The starting design is a 79-residue minibinder with an N-terminal loop and two helices, modelled against a sigma-70 family RNA polymerase sigma factor from Nocardioidaceae. All structures and binding outcomes are computed rather than measured.

Target sequence: MTTSDDRVGALFATHAARLFAYARRYGPPELAEDLVSDAFVVAVRRHGDLPDDTGEAYAWLVGTVRKIAANQRRRDASYDRYWREAVRTYWCAGTSESPELVIAERDACLSALANLSESDRDLLLLVAWDGLTPEQAGAALGISRHTLAVRLHRARQRLTLHLVPAPAAGAATASE

Starting binder sequence: MRSFFERLDDDELRELIKEGIRERMRFLESLYSQYYGAVQRLFFSSLRLLALGEVDDEEVWERIQEISEAFEEEVERRR

A model of the two together, with the target as the first chain:
């Protein structure tokens, strides 16, 4: 007979490393370990709340980390440093572009992300960087699929305004 | 009776989980660096294409999902 231990153990084997990488946005490795371990303690204690689908279960775990992090007061100024360092650490650009263009694009993207609210930035990174589907990201945030779609569209528009200034092809950005 | 994990108190369970995290990351750190790099490159390169109207949101998210699926297969291979 399969037990909650087998179910949670399987989720740990599949998702713990990914969830740890997500949690690094909140602080150093020691804090990320605390957040992930606390999330898995919740998963054990509330086994009946875990979705059956593995992707939905991952989204549930992400949402749990977010709740724990929020309760632990994320007023540390270092949070801005950690997500920026994560982007810089992993930045790779297309191989056909000059080094100067690659660096300028990285810096433009970092600047555009920094101009977003923490909420908008986190939403975009959940979908685009962590590989969650919009449905999974909505579950992680505790919002409907429709509300997520609206917020994602708006967050992307705000990001684009900071990333792509009005170029010579102005028809794409003309509004009135 | 209650399962093994349910019999542990929170502190015992937390420490067991932390030991497991450290063991997994010892072997998966390089793989996760490659995954983050691939997804990050795709996401940021697609922002220009999205802004220019050369791709749409669905095309970008499908490609991100493909990278995530390939990554999950590689993680499974290393279990």
């Amino acid at each position: 007979m399969t037990t909650s231990d087998d179910r949670v153990g399987a989720l740990f084997a599949t998702h713990a490393a990914r969830l740890f990488a997500y949690a690094r946005r909140y602080g150093p490795p020691e804090l990320a370990e605390d957040l992930v371990s606390d999330a898995f303690v919740v998963a054990v204690r509330r086994h009946g709340d875990l979705p059956d689908d593995t992707g939905e279960a991952y989204a549930w775990l992400v949402g749990t980390v977010r709740k724990i992090a929020a309760n632990q007061r994320r007023r540390d100024a270092s949070y801005d440093r950690y997500w920026r360092e994560a982007v810089r650490t992993y930045w790779c650009a297309g191989t056909s572009e000059s080094p100067e263009l690659v660096i300028a694009e990285r810096d433009a993207c970092l600047s555009a992300l920094a101009n977003l609210s923490e909420s908008d930035r986190d939403l975009l990174l959940l979908v685009a960087w962590d590989g969650l589907t919009p449905e999974q990201a909505g579950a992680a945030l505790g919002i409907s699929r429709h509300t997520l779609a609206v917020r994602l569209h708006r967050a992307r528009q705000r990001l684009t305004l900071h990333l792509v200034p009005a170029p010579a092809a102005g028809a794409a950005t003309a509004s009135e | 009776m209650r399962s093994f994990f349910e019999r542990l108190d929170d502190d015992e369970l937390r420490e067991l989980i932390k030991e497991g995290i450290r063991e997994r990351m010892r072997f998966l750190e390089s793989l996760y660096s490659q995954y983050y790099g691939a997804v990050q490159r795709l996401f940021f390169s697609s922002l220009r294409l999205l802004a220019l109207g050369e791709v749409d949101d669905e095309e970008v998210w499908e490609r991100i999902q493909e990278i995530s699926e390939a990554f999950e297969e590689e993680v499974e291979r290393r279990r």

The binder's loop lies against target Asp5, Val44 and Arg45. Its long first helix runs past target Phe12, Phe20 and the acidic Glu33, Asp34 and Asp38, then continues to Tyr90, Trp91 and Trp129. The second helix reaches target Arg18, Ala128 and Arg156. Each candidate carries substitutions in the binder and is compared with the baseline, the best design up to that point.

With Phe5Leu, the predicted interaction with the target is essentially unaffected. Leucine in this loop position keeps the packing against target Asp5 and Val44, and a backbone hydrogen bond to target Arg45 passes to binder Glu6. The aromatic ring appears dispensable, and the baseline stands.

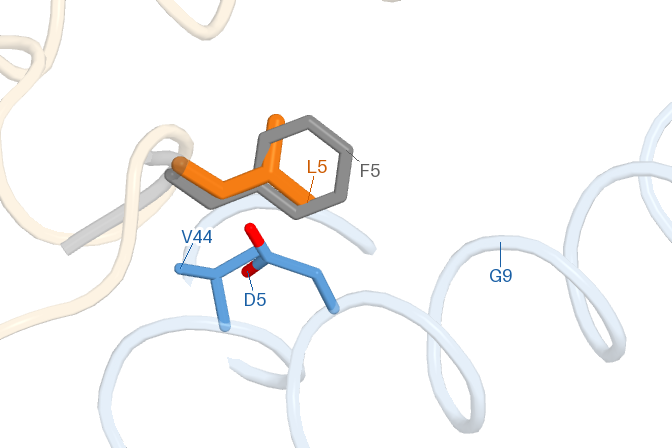
Phe5Leu is shown near target Asp5, Gly9 and Val44, with the old side chain in gray, the new one in orange and target residues in blue. The close-ups each come from a single predicted structure, whose polar contacts are dashed; the text follows the consensus of the predictions, so the two can differ.

Arg14Ala and Ser68Thr together make little difference to predicted binding. In the first helix, alanine gives up the arginine's salt bridge to target Asp38 and most of its contact with Ser37. In the second, threonine only grazes the target near Gly131, as serine does. The salt bridge seems to matter little, although the substitutions could offset each other. Neither is kept.

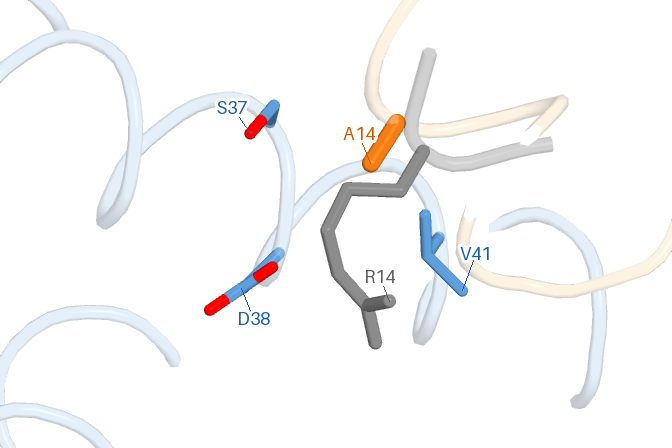
Arg14Ala is shown with target Ser37, Asp38 and Val41.

The Ile17Phe candidate is predicted to be beneficial. Isoleucine in the first helix contacts target Phe12, Ser37 and Phe40; phenylalanine keeps these and also reaches Val8, Val41 and Val44. The larger ring probably fills this mostly hydrophobic pocket more completely. This candidate becomes the baseline.

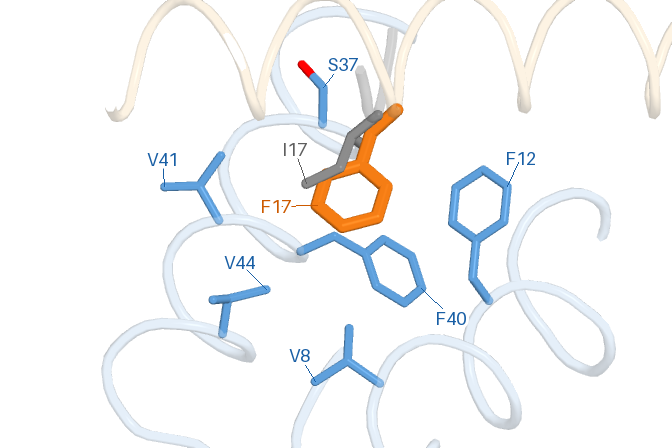
Ile17Phe is shown among target Val8, Phe12, Ser37, Phe40, Val41 and Val44.

With Asp10Ser, modelled binding holds roughly steady. Aspartate, near the start of the first helix, rests against target Val41 and forms a salt bridge with Arg45, whereas serine hardly reaches either. The ion pair may contribute little because both charges can also be satisfied by water. Asp10 is retained.

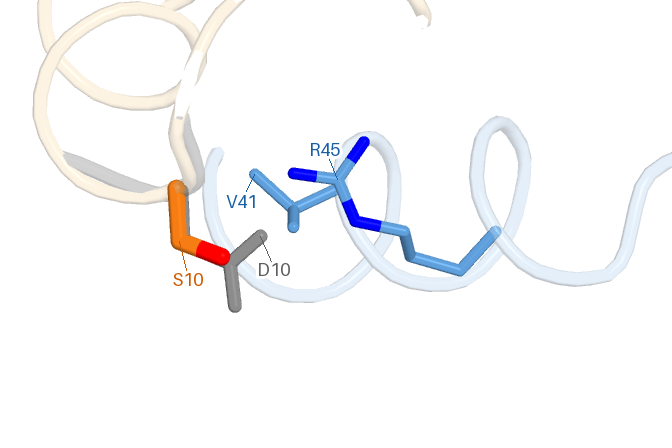
Asp10Ser is shown with target Val41 and Arg45.

The Glu72Leu candidate is predicted to bind more strongly than the baseline. In the second helix, a salt bridge to target Arg18 gives way to leucine packing against the same residue. Arginine's side chain has a nonpolar stretch, and covering it may be worth more here than pairing its charge. Other contacts change too: binder Phe43 gains target Trp129, and binder Trp61 moves from target Val127 to Arg156, which loses its salt bridge with binder Asp57. The gain therefore need not be wholly local. Leu72 joins Phe17 in the baseline.

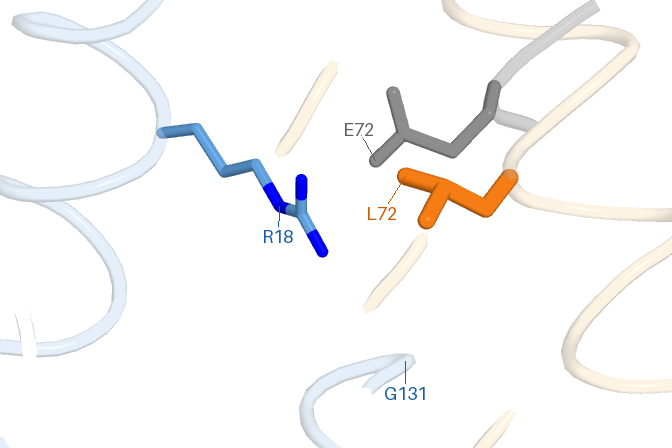
Glu72Leu is shown near target Arg18 and Gly131, with the old binder superposed on the new pose.

The predicted interaction suffers with Ser68Arg. In the current baseline, this second-helix serine hydrogen-bonds to the backbone of target Ala128. Arginine bonds to the backbone of Gly131 instead, but brings a positive charge close to target Arg18, and binder Arg79 loses its hold on target Ala13 and Thr14. Repulsion and added bulk are plausible causes, consistent with the earlier tolerance of small, neutral threonine. Ser68 stays.

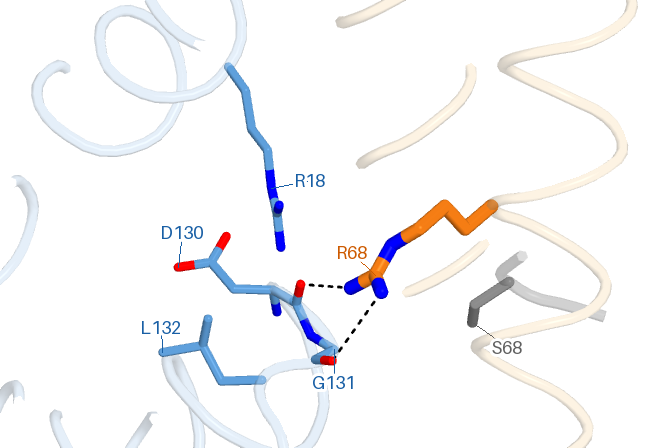
Ser68Arg is shown with target Arg18, Asp130, Gly131 and Leu132, with the old binder superposed on the new pose.

Met25Phe leaves the binder's predicted affinity about the same. Both side chains lie against target Phe20 from the middle of the first helix. Unlike the ring at position 17, this one finds no additional partners, which may explain why its size brings no benefit. The baseline is unchanged.

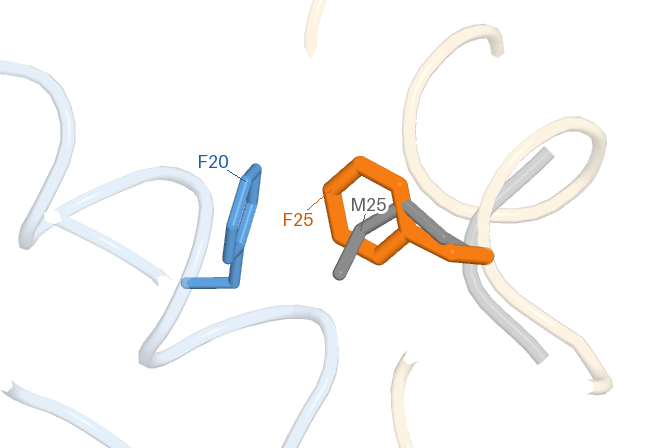
Met25Phe is shown beside target Phe20.

Tyr36Ile is predicted to be detrimental. This first-helix tyrosine contacts target Ala21, Tyr90, Trp129 and Asp130 and hydrogen-bonds to Asp130, while isoleucine keeps only Tyr90. The shorter, branched side chain apparently cannot span the site, and it has no hydroxyl to offer the aspartate. Tyr36 is retained.

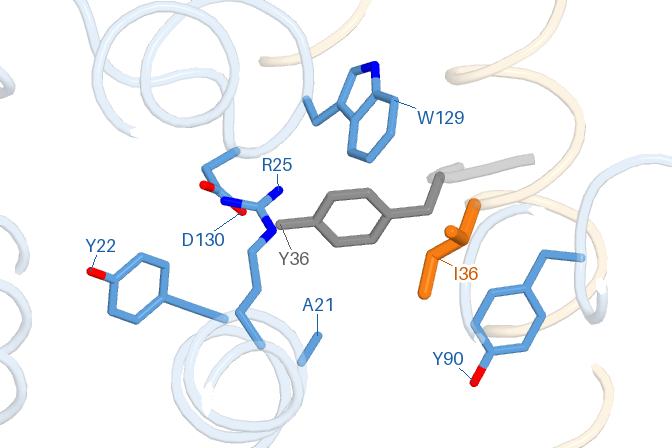
Tyr36Ile is shown among target Ala21, Tyr22, Arg25, Tyr90, Trp129 and Asp130.

With Tyr32Met and Ser33Pro, modelled binding drops sharply. In the baseline, Tyr32 sits against target Ala17 and Arg18, and Ser33 against Tyr90. The candidate cannot be placed reliably on the target, so its contacts are unknown. Proline lacks the backbone amide hydrogen that a mid-helix position needs and may distort the first helix, but losing the tyrosine could also be responsible. Both substitutions are discarded.

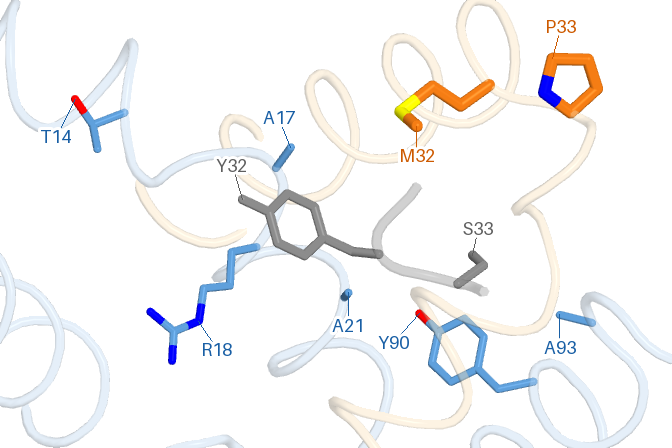
Tyr32Met and Ser33Pro are superposed on the earlier design's pose, near target Ala17, Arg18, Ala21 and Tyr90.

The candidate with Asp9Asn and Leu13Pro is expected to bind far more weakly than the baseline. Loop position 9 only brushes target Arg45 with either residue. At position 13, leucine's packing against target Val41 and Val44 disappears, and binder Phe5 also loses its contacts with target Asp5. Proline is the likelier cause, since it removes a hydrophobic contact and may disturb the start of the helix, but its effect is not isolated. Neither substitution is carried forward.

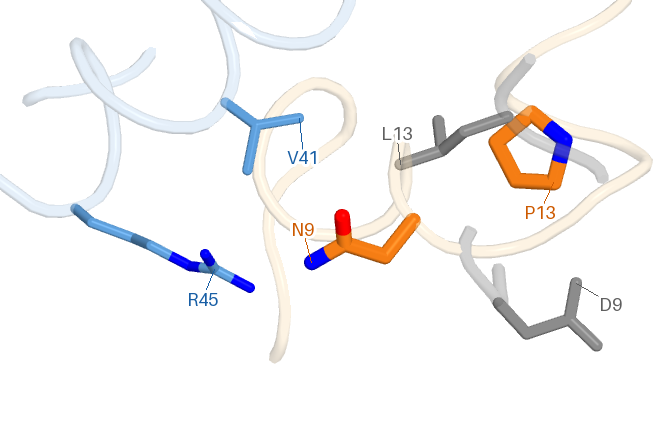
Leu13Pro and Asp9Asn are shown near target Val41 and Arg45, with the old binder superposed on the new pose.

The predicted interaction is largely unaffected by Gly20Ala. The added methyl group in the first helix turns a marginal approach to target Phe12 into a packing contact, while binder Lys18 loses packing against target Glu33 and Asp34. There is evidently room for alanine in the model, but no net gain, and Gly20 remains.

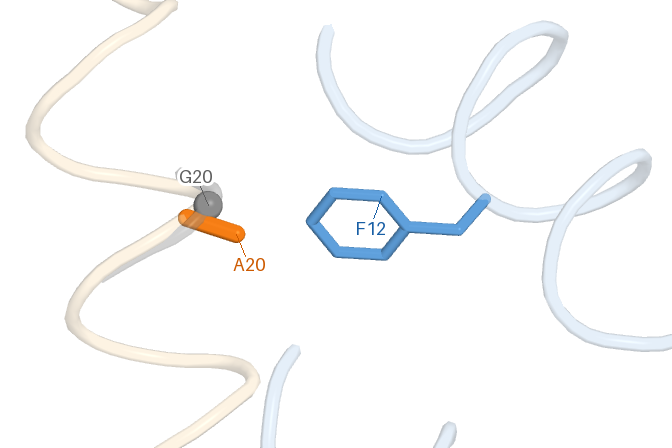
Gly20Ala is shown beside target Phe12.

Asp10Asn makes no appreciable difference to computed binding. Asparagine preserves the packing against target Val41 and replaces the salt bridge to Arg45 with a hydrogen bond. Together with the serine result, this suggests that position 10 does not need a negative charge. The baseline stands.

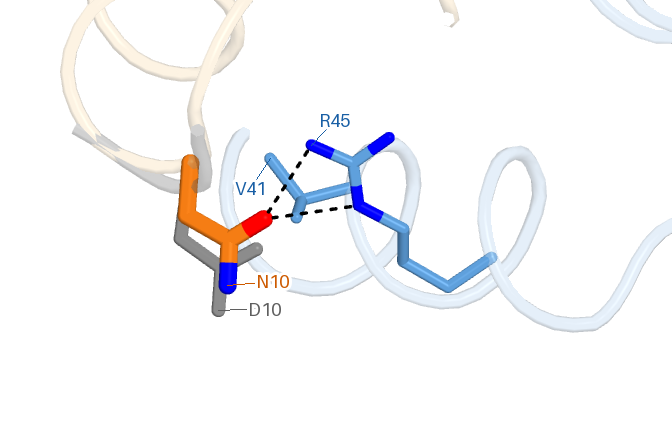
Asp10Asn is shown with target Val41 and Arg45.

The combination of Glu29Trp and Trp61Asp is predicted to be detrimental. In the first helix, Trp29 extends the glutamate's contact with target Phe20 to Ala17, Ala21 and Tyr90. In the second, Asp61 trades tryptophan's packing against target Leu124 and Arg156 for a salt bridge to Arg156. The binder shifts, and its Ser3 and Phe4 lose hydrogen bonds to the target's N-terminal residues. Either the new bulk at 29 or the lost bulk at 61 could be the cause. Neither is kept.

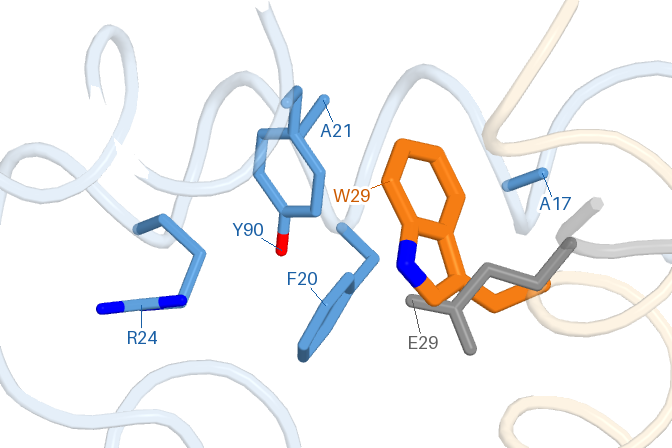
Glu29Trp is shown among target Ala17, Phe20, Ala21, Arg24 and Tyr90.

With Tyr32Asp, modelled binding falls steeply. Tyrosine's packing against target Ala17 and Arg18 is lost, and aspartate makes no stable contact despite the nearby arginine. Binder Tyr36 also loses its hydrogen bond to target Asp130. This single substitution shows that position 32 is sensitive in the model even without a neighboring proline, probably because the ring covers surface that a short, charged side chain cannot. Tyr32 stays.

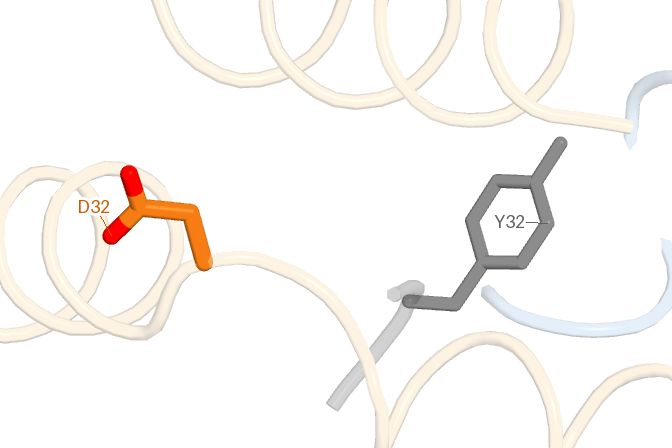
Tyr32Asp is shown with the old binder superposed on the new pose and no target residue close enough to be drawn.

The candidate with Phe5Leu and Gly37Glu is predicted to bind more strongly than the baseline. Leu5 keeps phenylalanine's contacts with target Asp5, Val8 and Val44. In the first helix, Glu37 packs against target Tyr90, which glycine scarcely reaches, and binder Ser33 and Tyr36 lose contact with that residue. Binder Glu6 gains contacts with target Arg45 and His47, and binder Gln40 hydrogen-bonds to target Tyr82. Because Phe5Leu alone was neutral on the starting design, Gly37Glu is the likelier contributor, perhaps through packing and greater helix stability, although it is not tested alone. Both substitutions enter the baseline.

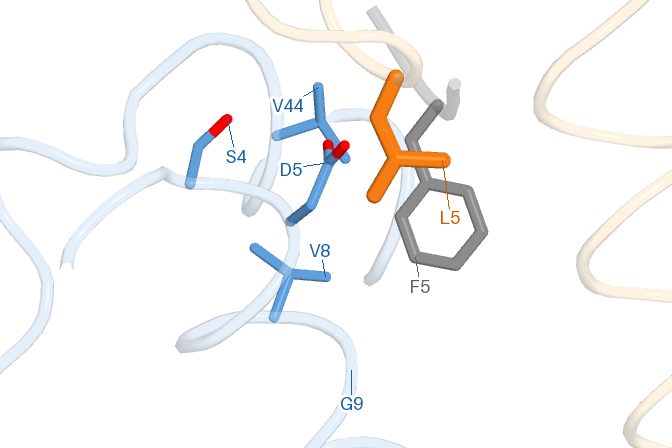
Phe5Leu is shown with target Ser4, Asp5, Val8, Gly9 and Val44.

The predicted interaction suffers greatly with Trp61Arg. Tryptophan lies against target Arg156 and Leu159, whereas arginine contacts Thr133 instead. The binder shifts, and its Leu28 and Tyr32 lose target Ala17. A positive charge may be unwelcome near Arg156, but the candidate containing Asp61 also shifts and fares worse, so loss of the broad aromatic surface is an explanation that fits both. Trp61 is retained.

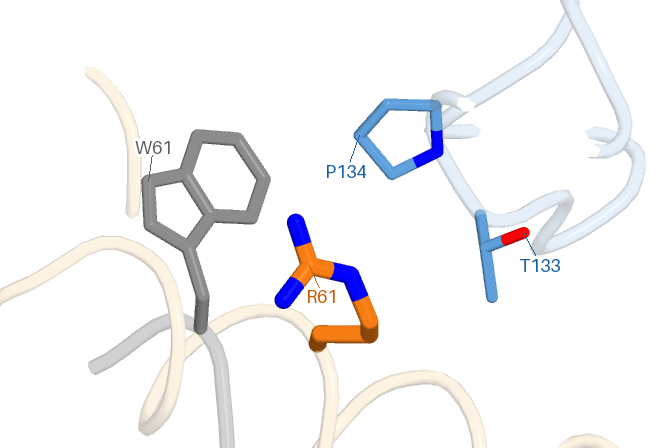
Trp61Arg is shown near target Thr133 and Pro134, with the old binder superposed on the new pose.

Val39Gln and Arg48His together weaken predicted binding. Both lie in the later part of the first helix. Gln39 keeps valine's contact with target Trp129 and adds a hydrogen bond to the backbone of Ala128, although binder Tyr35 and Tyr36 lose contacts with Trp129. His48, shorter than arginine and mostly uncharged, loses both the packing against target Trp91 and the salt bridges to Glu97 and Glu105. That loss is a plausible cause, but the two effects cannot be separated. The baseline is unchanged.

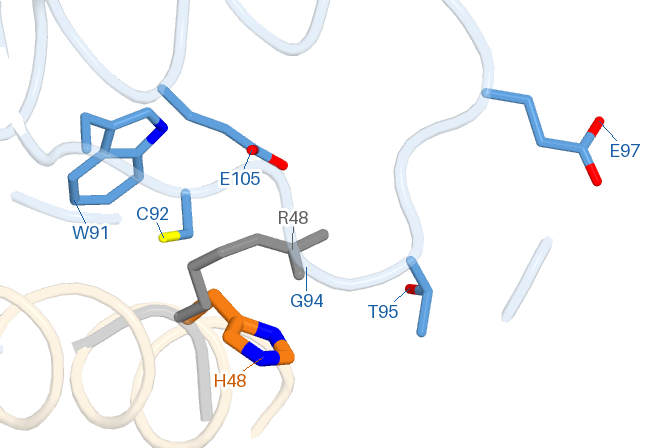
Arg48His is shown near target Trp91, Cys92, Glu97 and Glu105.

The best design overall carries Phe5Leu, Ile17Phe, Gly37Glu and Glu72Leu. It is predicted to bind far better than the starting design, with a confidently modelled interface.

Final binder sequence: MRSFLERLDDDELRELFKEGIRERMRFLESLYSQYYEAVQRLFFSSLRLLALGEVDDEEVWERIQEISEAFLEEVERRR

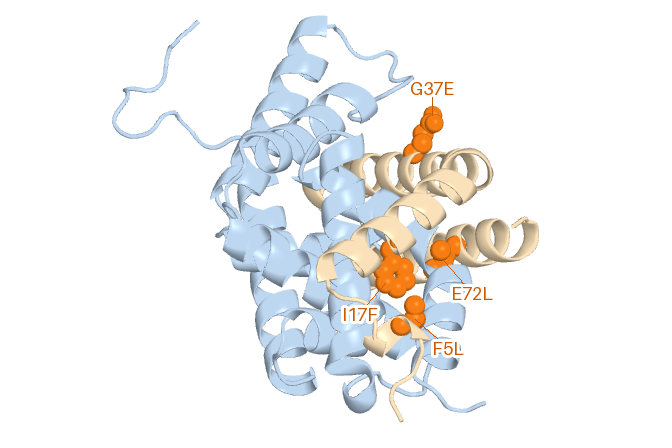
The final complex is shown with the target in pale blue, the binder in pale orange and the side chains that differ from the start as orange spheres.

For this target, the predictions favor large hydrophobic and aromatic side chains at a few well-fitted positions. These are binder Phe17 in the pocket lined by target Phe12, Phe40 and nearby valines, Tyr32 against target Ala17 and Arg18, Tyr36 between target Ala21 and Trp129 with its hydrogen bond to Asp130, and Trp61 against target Arg156 and Leu159. They also favor leucine over glutamate at binder position 72 and a small, neutral residue at 68. Evidence from paired substitutions supports, less firmly, Leu13 against target Val41 and Val44, Glu37 against target Tyr90, and Arg48 reaching target Glu97 and Glu105. Binder Phe43, Phe44 and Leu47 add hydrophobic contacts around target Trp91, Trp129 and Leu159 but are untested.

Binder positions 5, 10, 14, 20 and 25 appear to tolerate the substitutions tried, and the salt bridges at 10 and 14 seem to add little. The predictions disfavor proline within the first helix, a positive charge at 68 beside target Arg18, and replacing the aromatic residues at 32, 36 or 61 with smaller or charged ones.